# Designing a minibinder against an S-protein homolog

The target is an S-protein homolog from the IRL clade.

Target sequence: VKETKSLFLPKLTVHVTNNLTGGLQLGVDCKDKNTDFGFRALHTGESYDFTFRPRPFIRRSLYFCSFSWITGFHHFDIYVETRDQDDCEKHCNWVVKESGPCKIKAGSIECFHWNPEVVSGDGQLSHTLNV

Starting binder: ESLAALIRRLFESVPRRSRRRFVAFQDRMSEEDEDRLDRAQKRFARRAIERRGMSLEEVLRAQLELLAEVLDASGGDYDQATIERVLARLEAAA

This is the structural model for those sequences.
């Protein structure tokens, strides 16, 4: 708690790197309730980031993304305040593998599974928001 | 306890009306104004800790009370004048 003494938390950057094999391009499309950052295509080793100020008052920061490549399509909540707040002071660094995204921490790597898919009310596969 | 958890705990101890005003205030601020307020609050905190020996919790509570007082006086309108009033009060305090 020694880094800031104000009601406003430090700005945080989420950083996502394409670590798919085989030279596959990674499509990334991230948003929260209010902001749609739009689609990005990343070549192998390329990165995308976005920056926000976490809001712990009565809103919980939640950013979620779709991840796509030629043989895969997945969702993941790339920033969840309750999960990530203490691991990510100013930077939340992720590398994306086919099996899931991995959070890079000082001295460790923590890998996660993709969000499960949910069938929409019209009977087709659709993206879902995991909260 | 992390800073975010402490701020949330203090915030939850405040009446619902005041909590709604804080959210609305922050939603109307530009990124530049947020940065200005953040710096002003840090300057206040440094003085309060160094000169008066206040704990972190006491500092955060004082910042919250000051903000609530100014927002209550604004009558629910959040504009540039309100932001400047908060800044002036923070510089004058401690």
């Amino acid at each position: 708690v020694k880094e800031t003494k104000s009601l406003f938390l430090p700005k945080l950057t989420v950083h996502v790197t394409n670590n798919l094999t085989g030279g596959l391009q990674l499509g990334v499309d991230c948003k929260d309730k209010n902001t749609d950052f739009g689609f990005r295509a990343l070549h192998t080793g390329e990165s995308y980031d976005f920056t926000f100020r976490p809001r712990p008052f009565i809103r919980r920061s939640l950013y979620f993304c779709s991840f796509s490549w030629i043989t895969g399509f997945h969702h993941f909540d790339i920033y969840v305040e309750t999960r990530d707040q203490d691991d990510c002071e100013k930077h939340c660094n992720w590398v994306v593998k086919e099996s899931g995204p991995c959070k890079i921490k000082a001295g460790s790597i923590e890998c996660f599974h993709w969000n499960p898919e949910v069938v929409s009310g019209d009977g087709q596969l659709s993206h879902t928001l995991n909260v | 306890e992390s800073l975010a958890a402490l701020i949330r705990r203090l915030f939850e101890s405040v009446p619902r009306r005041s909590r709604r005003r804080f959210v609305a205030f922050q939603d109307r601020m530009s990124e530049e104004d947020e940065d200005r307020l953040d710096r002003a609050q840090k300057r206040f905190a440094r003085r309060a800790i160094e000169r008066r020996g206040m704990s972190l919790e006491e500092v955060l509570r004082a910042q919250l009370e000051l903000l609530a007082e100014v927002l209550d006086a604004s009558g629910g309108d959040y504009d540039q004048a309100t932001i400047e009033r908060v800044l002036a009060r923070l510089e004058a305090a401690a």

All structures here are computed, and every change in binding is a prediction drawn from them, not a measurement.

## Binder helices 1 and 4

What happens with A to Y at position 4, in helix 1? The substitution is predicted to be tolerated. Alanine rests against the target's L9 and P56, and tyrosine does the same while reaching Q85 and hydrogen bonding to E81. Some packing on the target's F8 and R53 disappears elsewhere, which may offset that gain. The starting binder remains the working design.

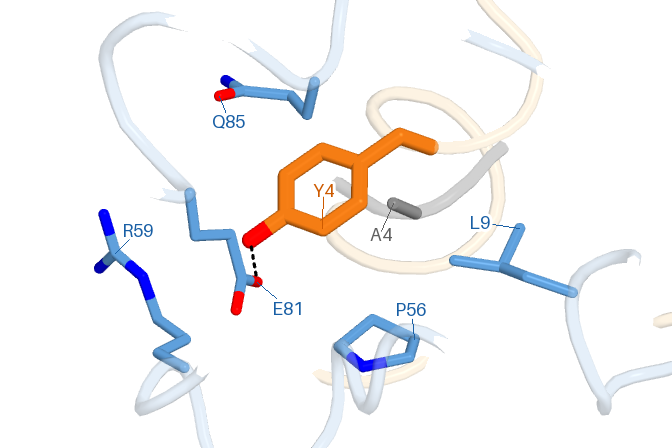
A to Y at position 4 near the target's L9, P56, E81 and Q85, with the old side chain gray, the new one orange and target residues blue. The close-ups each come from a single predicted structure, whose polar contacts are dashed; the text follows the consensus of the predictions, so the two can differ.

And L to V at position 60, in helix 4? Predicted binding is weaker, and the complex has no reliable arrangement. Leucine lies against the target's S6, and the shorter valine may fill that space poorly. Leucine stays.

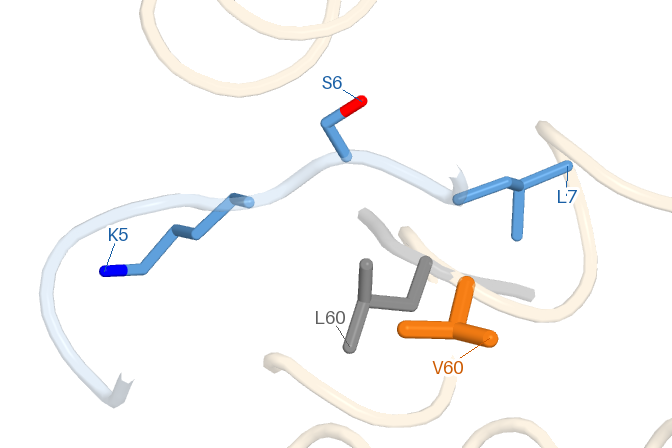
L to V at position 60, with the target's K5, S6 and L7.

## Around the target's F8 and R55

How do Q to F at position 26, E to R at 34 and L to F at 60 fare together? The variant ranks lower, with its placement uncertain, and is dropped. The binder's Q26 lies against the target's F8, R55 and F57, while its E34 forms salt bridges with R53 and R55. An arginine facing those arginines could be repelled, though the trial cannot single it out.

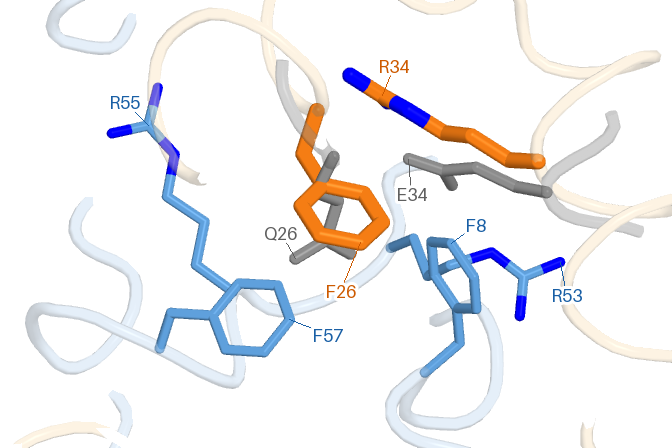
Q to F at position 26 and E to R at 34, with the target's F8, R53, R55 and F57.

What about E to Y at position 34, K to Q at 42 and Q to W at 63? The modelled interaction gets weaker, and no dependable pose emerges. Tyrosine lacks E34's charge, glutamine alters a side chain resting on the target's T4 and S6, and tryptophan replaces an amide that hydrogen bonds to the target's K5 backbone. Any of these could matter, and none is kept.

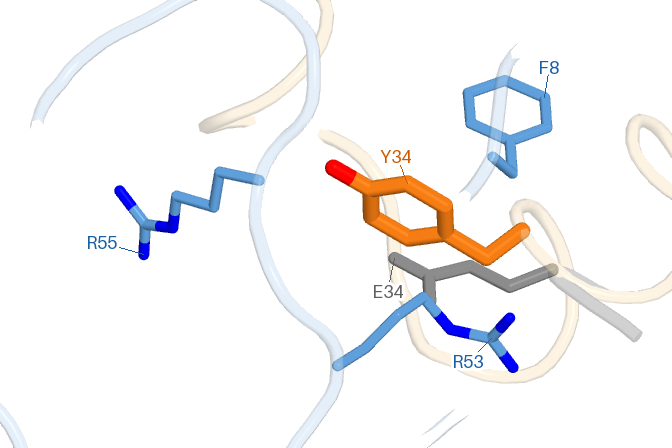
E to Y at position 34, with the target's F8, R53 and R55.

Suppose we combine F to Y at position 11, M to D at 29 and K to P at 42? This is predicted to be severely damaging, and the new contacts cannot be trusted. The binder's F11 and M29 cover the target's F57 and F8, respectively. Aspartate brings charge to a nonpolar contact and proline may disrupt helix 3, both plausible reasons for the fall. The set is discarded.

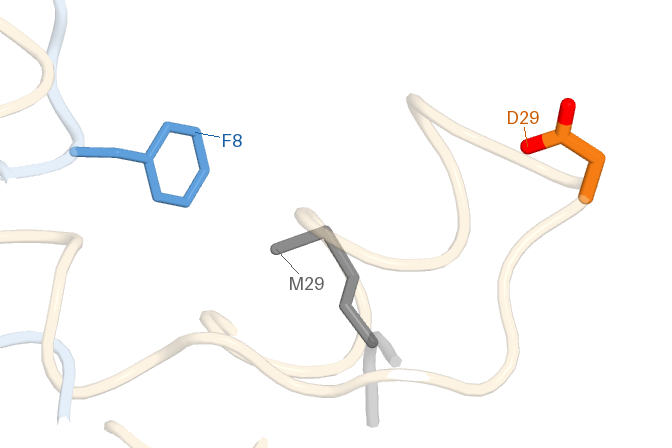
M to D at position 29 beside the target's F8, with the variant laid onto the earlier design's pose.

What does Q to D at position 26, in helix 2, do alone? Predicted binding hardly moves. Glutamine's packing on the target's F8, R55 and F57 gives way to a salt bridge with R55, apparently an even exchange. The working design keeps glutamine.

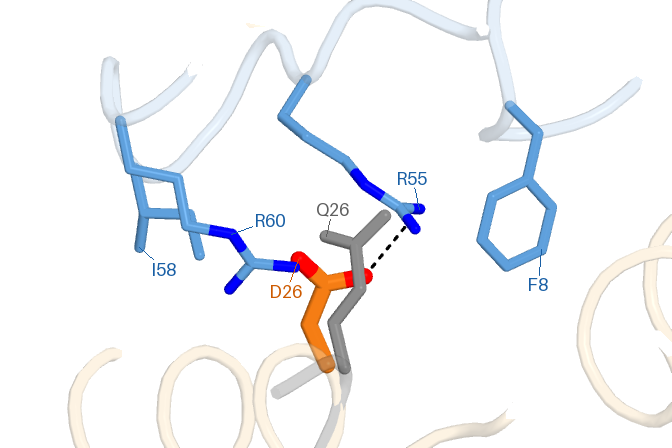
Q to D at position 26 with the target's F8, R55, I58 and R60, and the old binder laid onto the new pose.

Where do R to L at position 8, E to A at 34 and K to Y at 42 lead? The variant ranks far lower, has no convincing pose and is set aside. Leucine cannot reproduce R8's hydrogen bond to the target's P56 backbone or its salt bridge with E81, and alanine cannot pair with R53 and R55. Losing both sets of polar links may explain the result, but the tyrosine could also contribute.

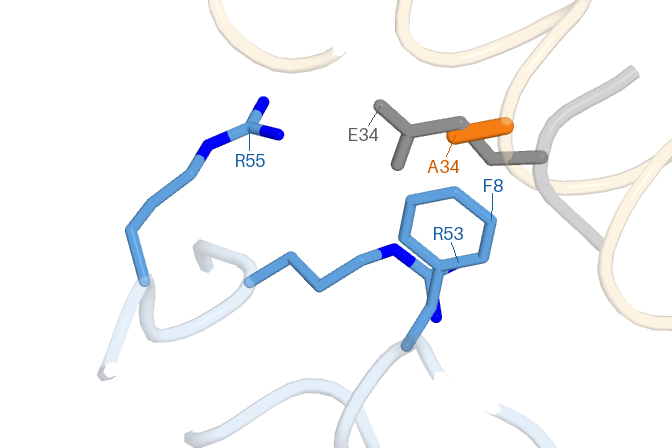
E to A at position 34, with the target's F8, R53 and R55.

How about K to R at position 42, in helix 3? The modelled interaction is about as strong as before. Arginine keeps the charge and the packing on the target's T4 but leaves S6, while the binder's S2 and R8 gain hydrogen bonds to the target's D86 and Q85. With no clear net benefit, lysine stays.

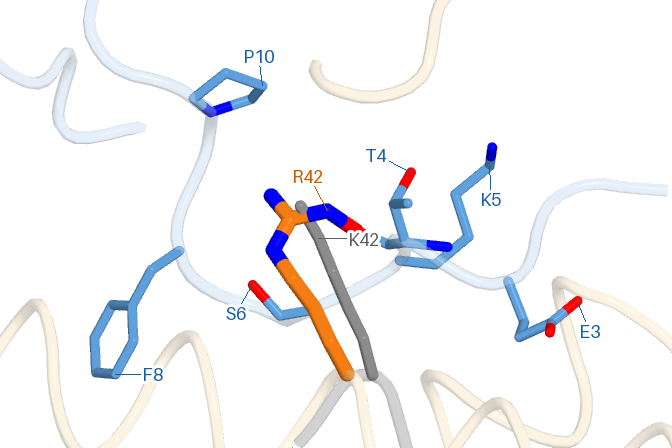
K to R at position 42, with the target's T4, K5 and S6 among the residues drawn.

What follows from D to N at position 27, in helix 2? It is predicted to be tolerated, though it is not adopted. Aspartate's salt bridge with the target's R55 goes, and neutral asparagine only grazes R55 and R59. That bridge seems dispensable, perhaps because the binder's E34 also pairs with R55.

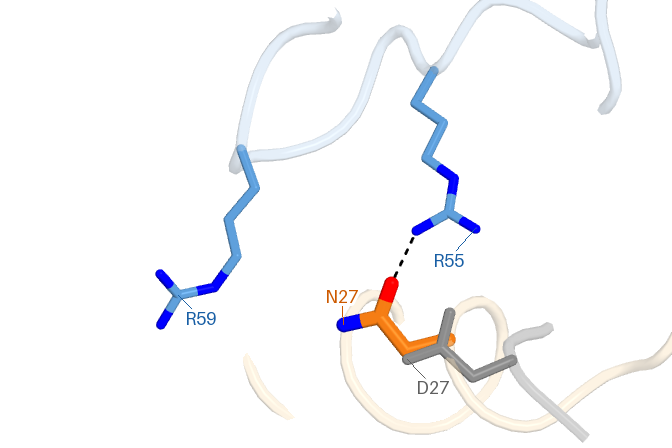
D to N at position 27, with the target's R55 and R59.

## Facing the target's S6 and F57

What if we make L to G at position 60? This is predicted to weaken binding and leaves the pose in doubt. Glycine offers the target's S6 no side chain and tends to destabilize helices. Valine, glycine and, in combination, phenylalanine all rank lower, suggesting that leucine's size and shape suit this spot. It remains.

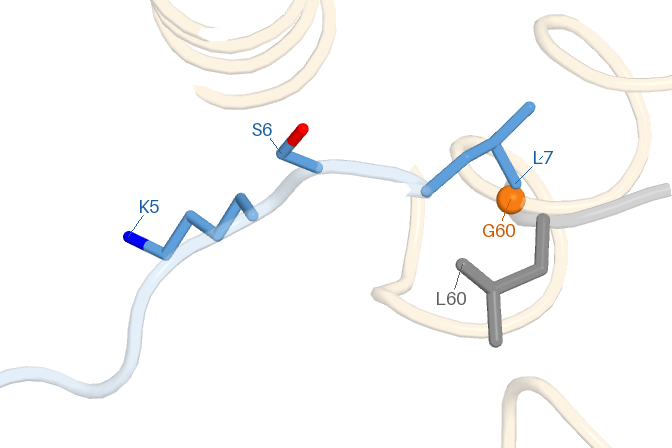
L to G at position 60, with the target's K5, S6 and L7.

And F to N at position 11, in helix 1? Predicted binding is weaker, with no trustworthy placement. Phenylalanine meets the target's F57 with a broad aromatic surface, which a short polar side chain probably cannot replace. The working design is unchanged.

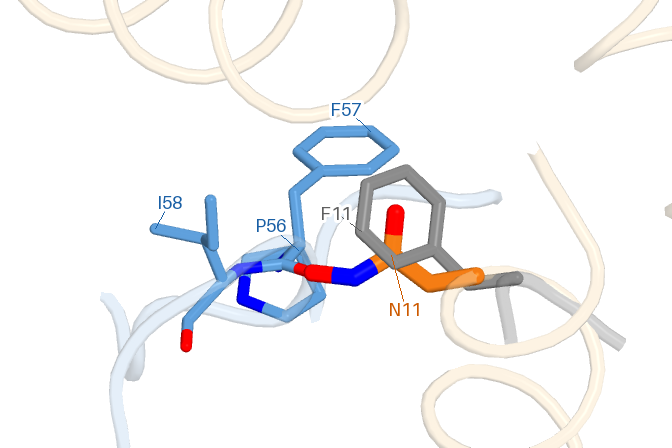
F to N at position 11, with the target's P56, F57 and I58.

What comes of S to L at position 2, F to L at 11 and L to K at 37? The modelled interaction gets much weaker, and the pose is unresolved. The binder's S2 only brushes the target's Q85 and D86, but F11 rests on F57 and L37 on F8. A smaller partner for one target ring and a charged one for the other are likely liabilities, though neither is isolated. All are dropped.

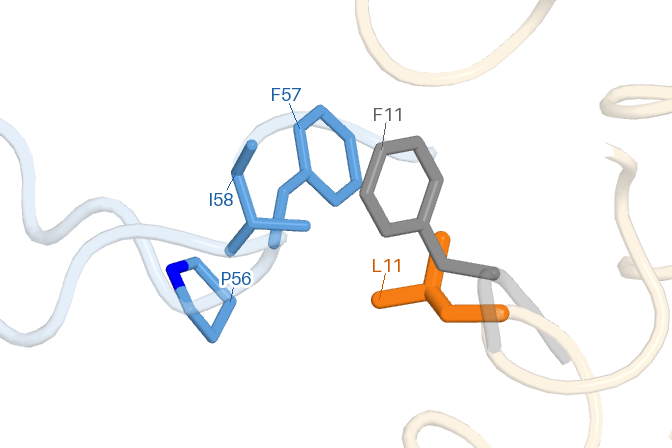
F to L at position 11 near the target's P56, F57 and I58, with the variant laid onto the earlier design's pose.

## Near the target's K5 and F8

What is the effect of L to D at position 56, in helix 4? Predicted binding is stronger, and this becomes the working design. Leucine touches the target's V1 and K5, while aspartate touches only K5. A negative charge may suit that lysine, although no salt bridge appears. The packing also shifts: the binder's L60 gains contact with K5 as A45 and I49 lose it, and its F22 meets the target's F8.

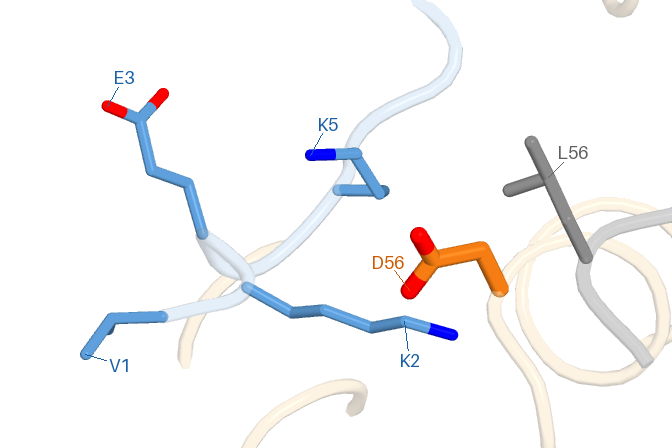
L to D at position 56, with the target's V1, K2, E3 and K5.

How do L to I at position 10, A to R at 24 and M to L at 29 work together? They are predicted to be advantageous, and all are carried forward. Positions 10 and 24 have no lasting target contact before or after, and loop residue 29 still rests on the target's F8. The binder's F22 gains the target's L7, while its A4 leaves P56. A subtle repacking is possible, but the contacts do not reveal which substitution helps.

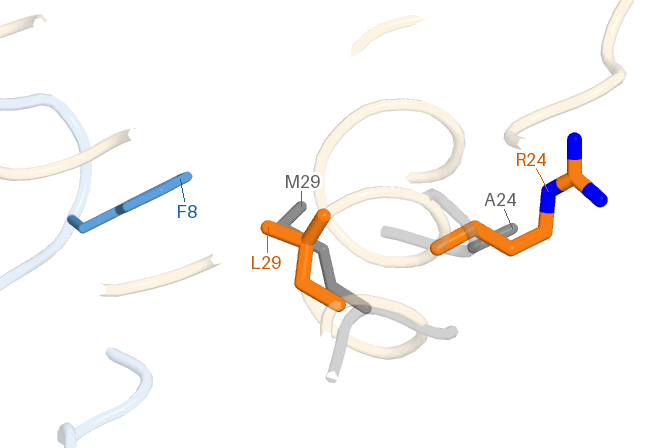
M to L at position 29 and A to R at 24, with the target's F8.

## The target's loop from P56 to R60

What does F to R at position 11 do? The variant ranks lower and is not kept. By now phenylalanine packs on both L7 and F57 of the target. Arginine holds on to F57 and hydrogen bonds to the P56 backbone but gives up L7, and in this setting the polar bond seems not to repay the lost packing.

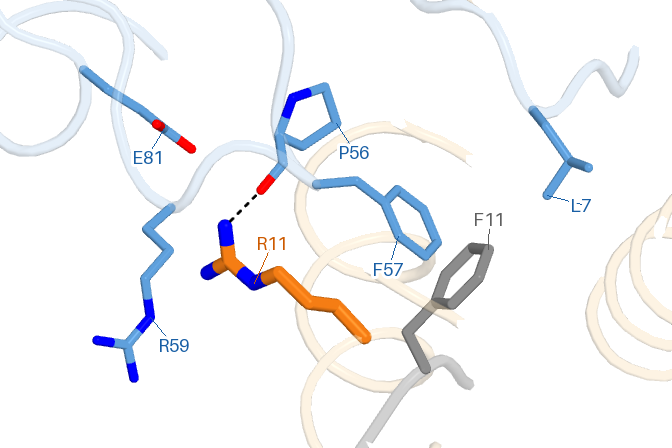
F to R at position 11, with the target's L7, P56, F57, R59 and E81.

What if F to R at position 11 comes with R to H at 8, D to E at 27 and L to F at 64? The modelled interaction gets stronger, and this variant becomes the working design.

In the preceding design, the binder's R8 lies on the target's P56, close to the like-charged R60. Histidine instead packs on R60 and hydrogen bonds to it. The binder's R11 now bonds to the F57 backbone, and position 64 moves from the target's L7 to F57, perhaps restoring an aromatic partner. At 27, the longer glutamate keeps a salt bridge with R59, loses one with R55 and packs on I58. No substitution can take sole credit, but the effect of R11 appears to depend on its neighbours.

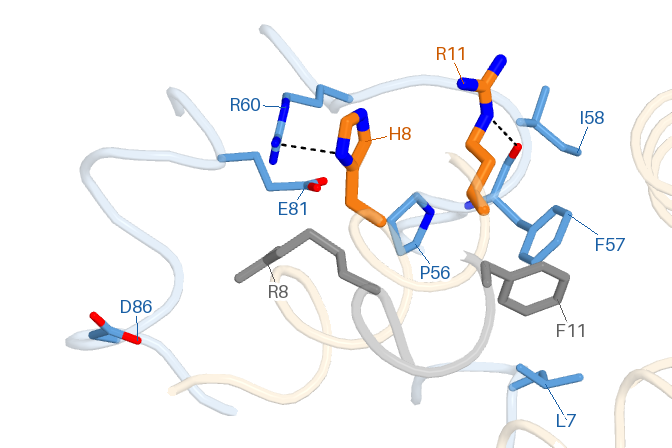
R to H at position 8 and F to R at 11, with the target's L7, P56, F57 and R60 among the residues drawn.

## The margins of the interface

What about F to Y at position 44, V to A at 59 and A to S at 68? The variant ranks about level and is not adopted. Only V59 reaches the target, lightly touching K5, and none of the replacements makes a lasting contact, which probably explains the small effect.

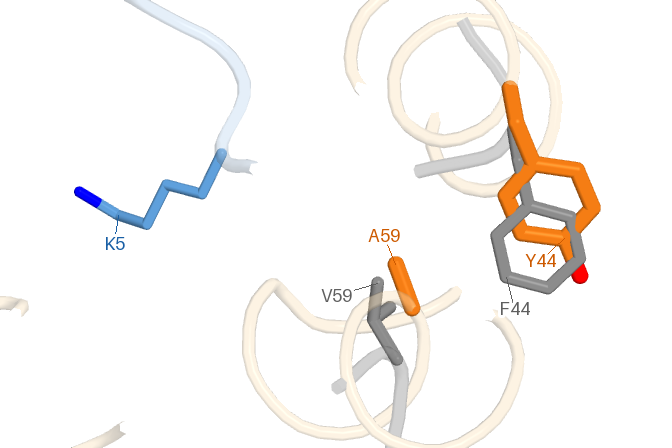
V to A at position 59 and F to Y at 44, with the target's K5.

## What the target wants

The best design overall carries H8, I10, R11, R24, E27, L29, D56 and F64. It ranks far higher than the starting binder, with a confidently predicted interface.

Final binder: ESLAALIHRIRESVPRRSRRRFVRFQERLSEEDEDRLDRAQKRFARRAIERRGMSDEEVLRAQFELLAEVLDASGGDYDQATIERVLARLEAAA

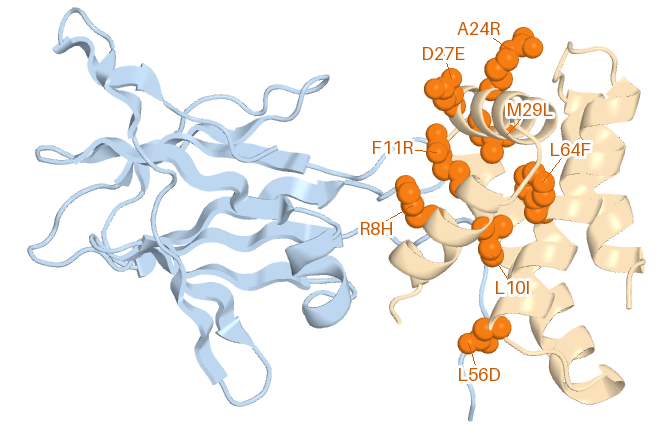
The final complex, with the target pale blue, the binder pale orange and side chains that differ from the start as orange spheres.

The predictions favor nonpolar cover for the target's L7, F8 and F57, supplied by the binder's I7, F22, V23, L29, L37, L60 and F64. They also favor acidic side chains facing basic target residues: D56 beside K5 and, on less direct evidence, E34 against R53 and R55. The final model adds salt bridges from the binder's E27, E31 and D35, and hydrogen bonds from its Q41 and Q63 to the backbone of the target's L7 and K5. Histidine at 8 and arginine at 11 are favored as part of the combination with E27 and F64.

Binder positions 4, 26, 27 and 42 each tolerate a single substitution. The predictions argue against shrinking L60 or replacing F11 on its own with a polar residue. More tentatively, since these changes come only in groups, they disfavor removing the acid at 34, placing charge at 29 or 37, and putting proline in helix 3.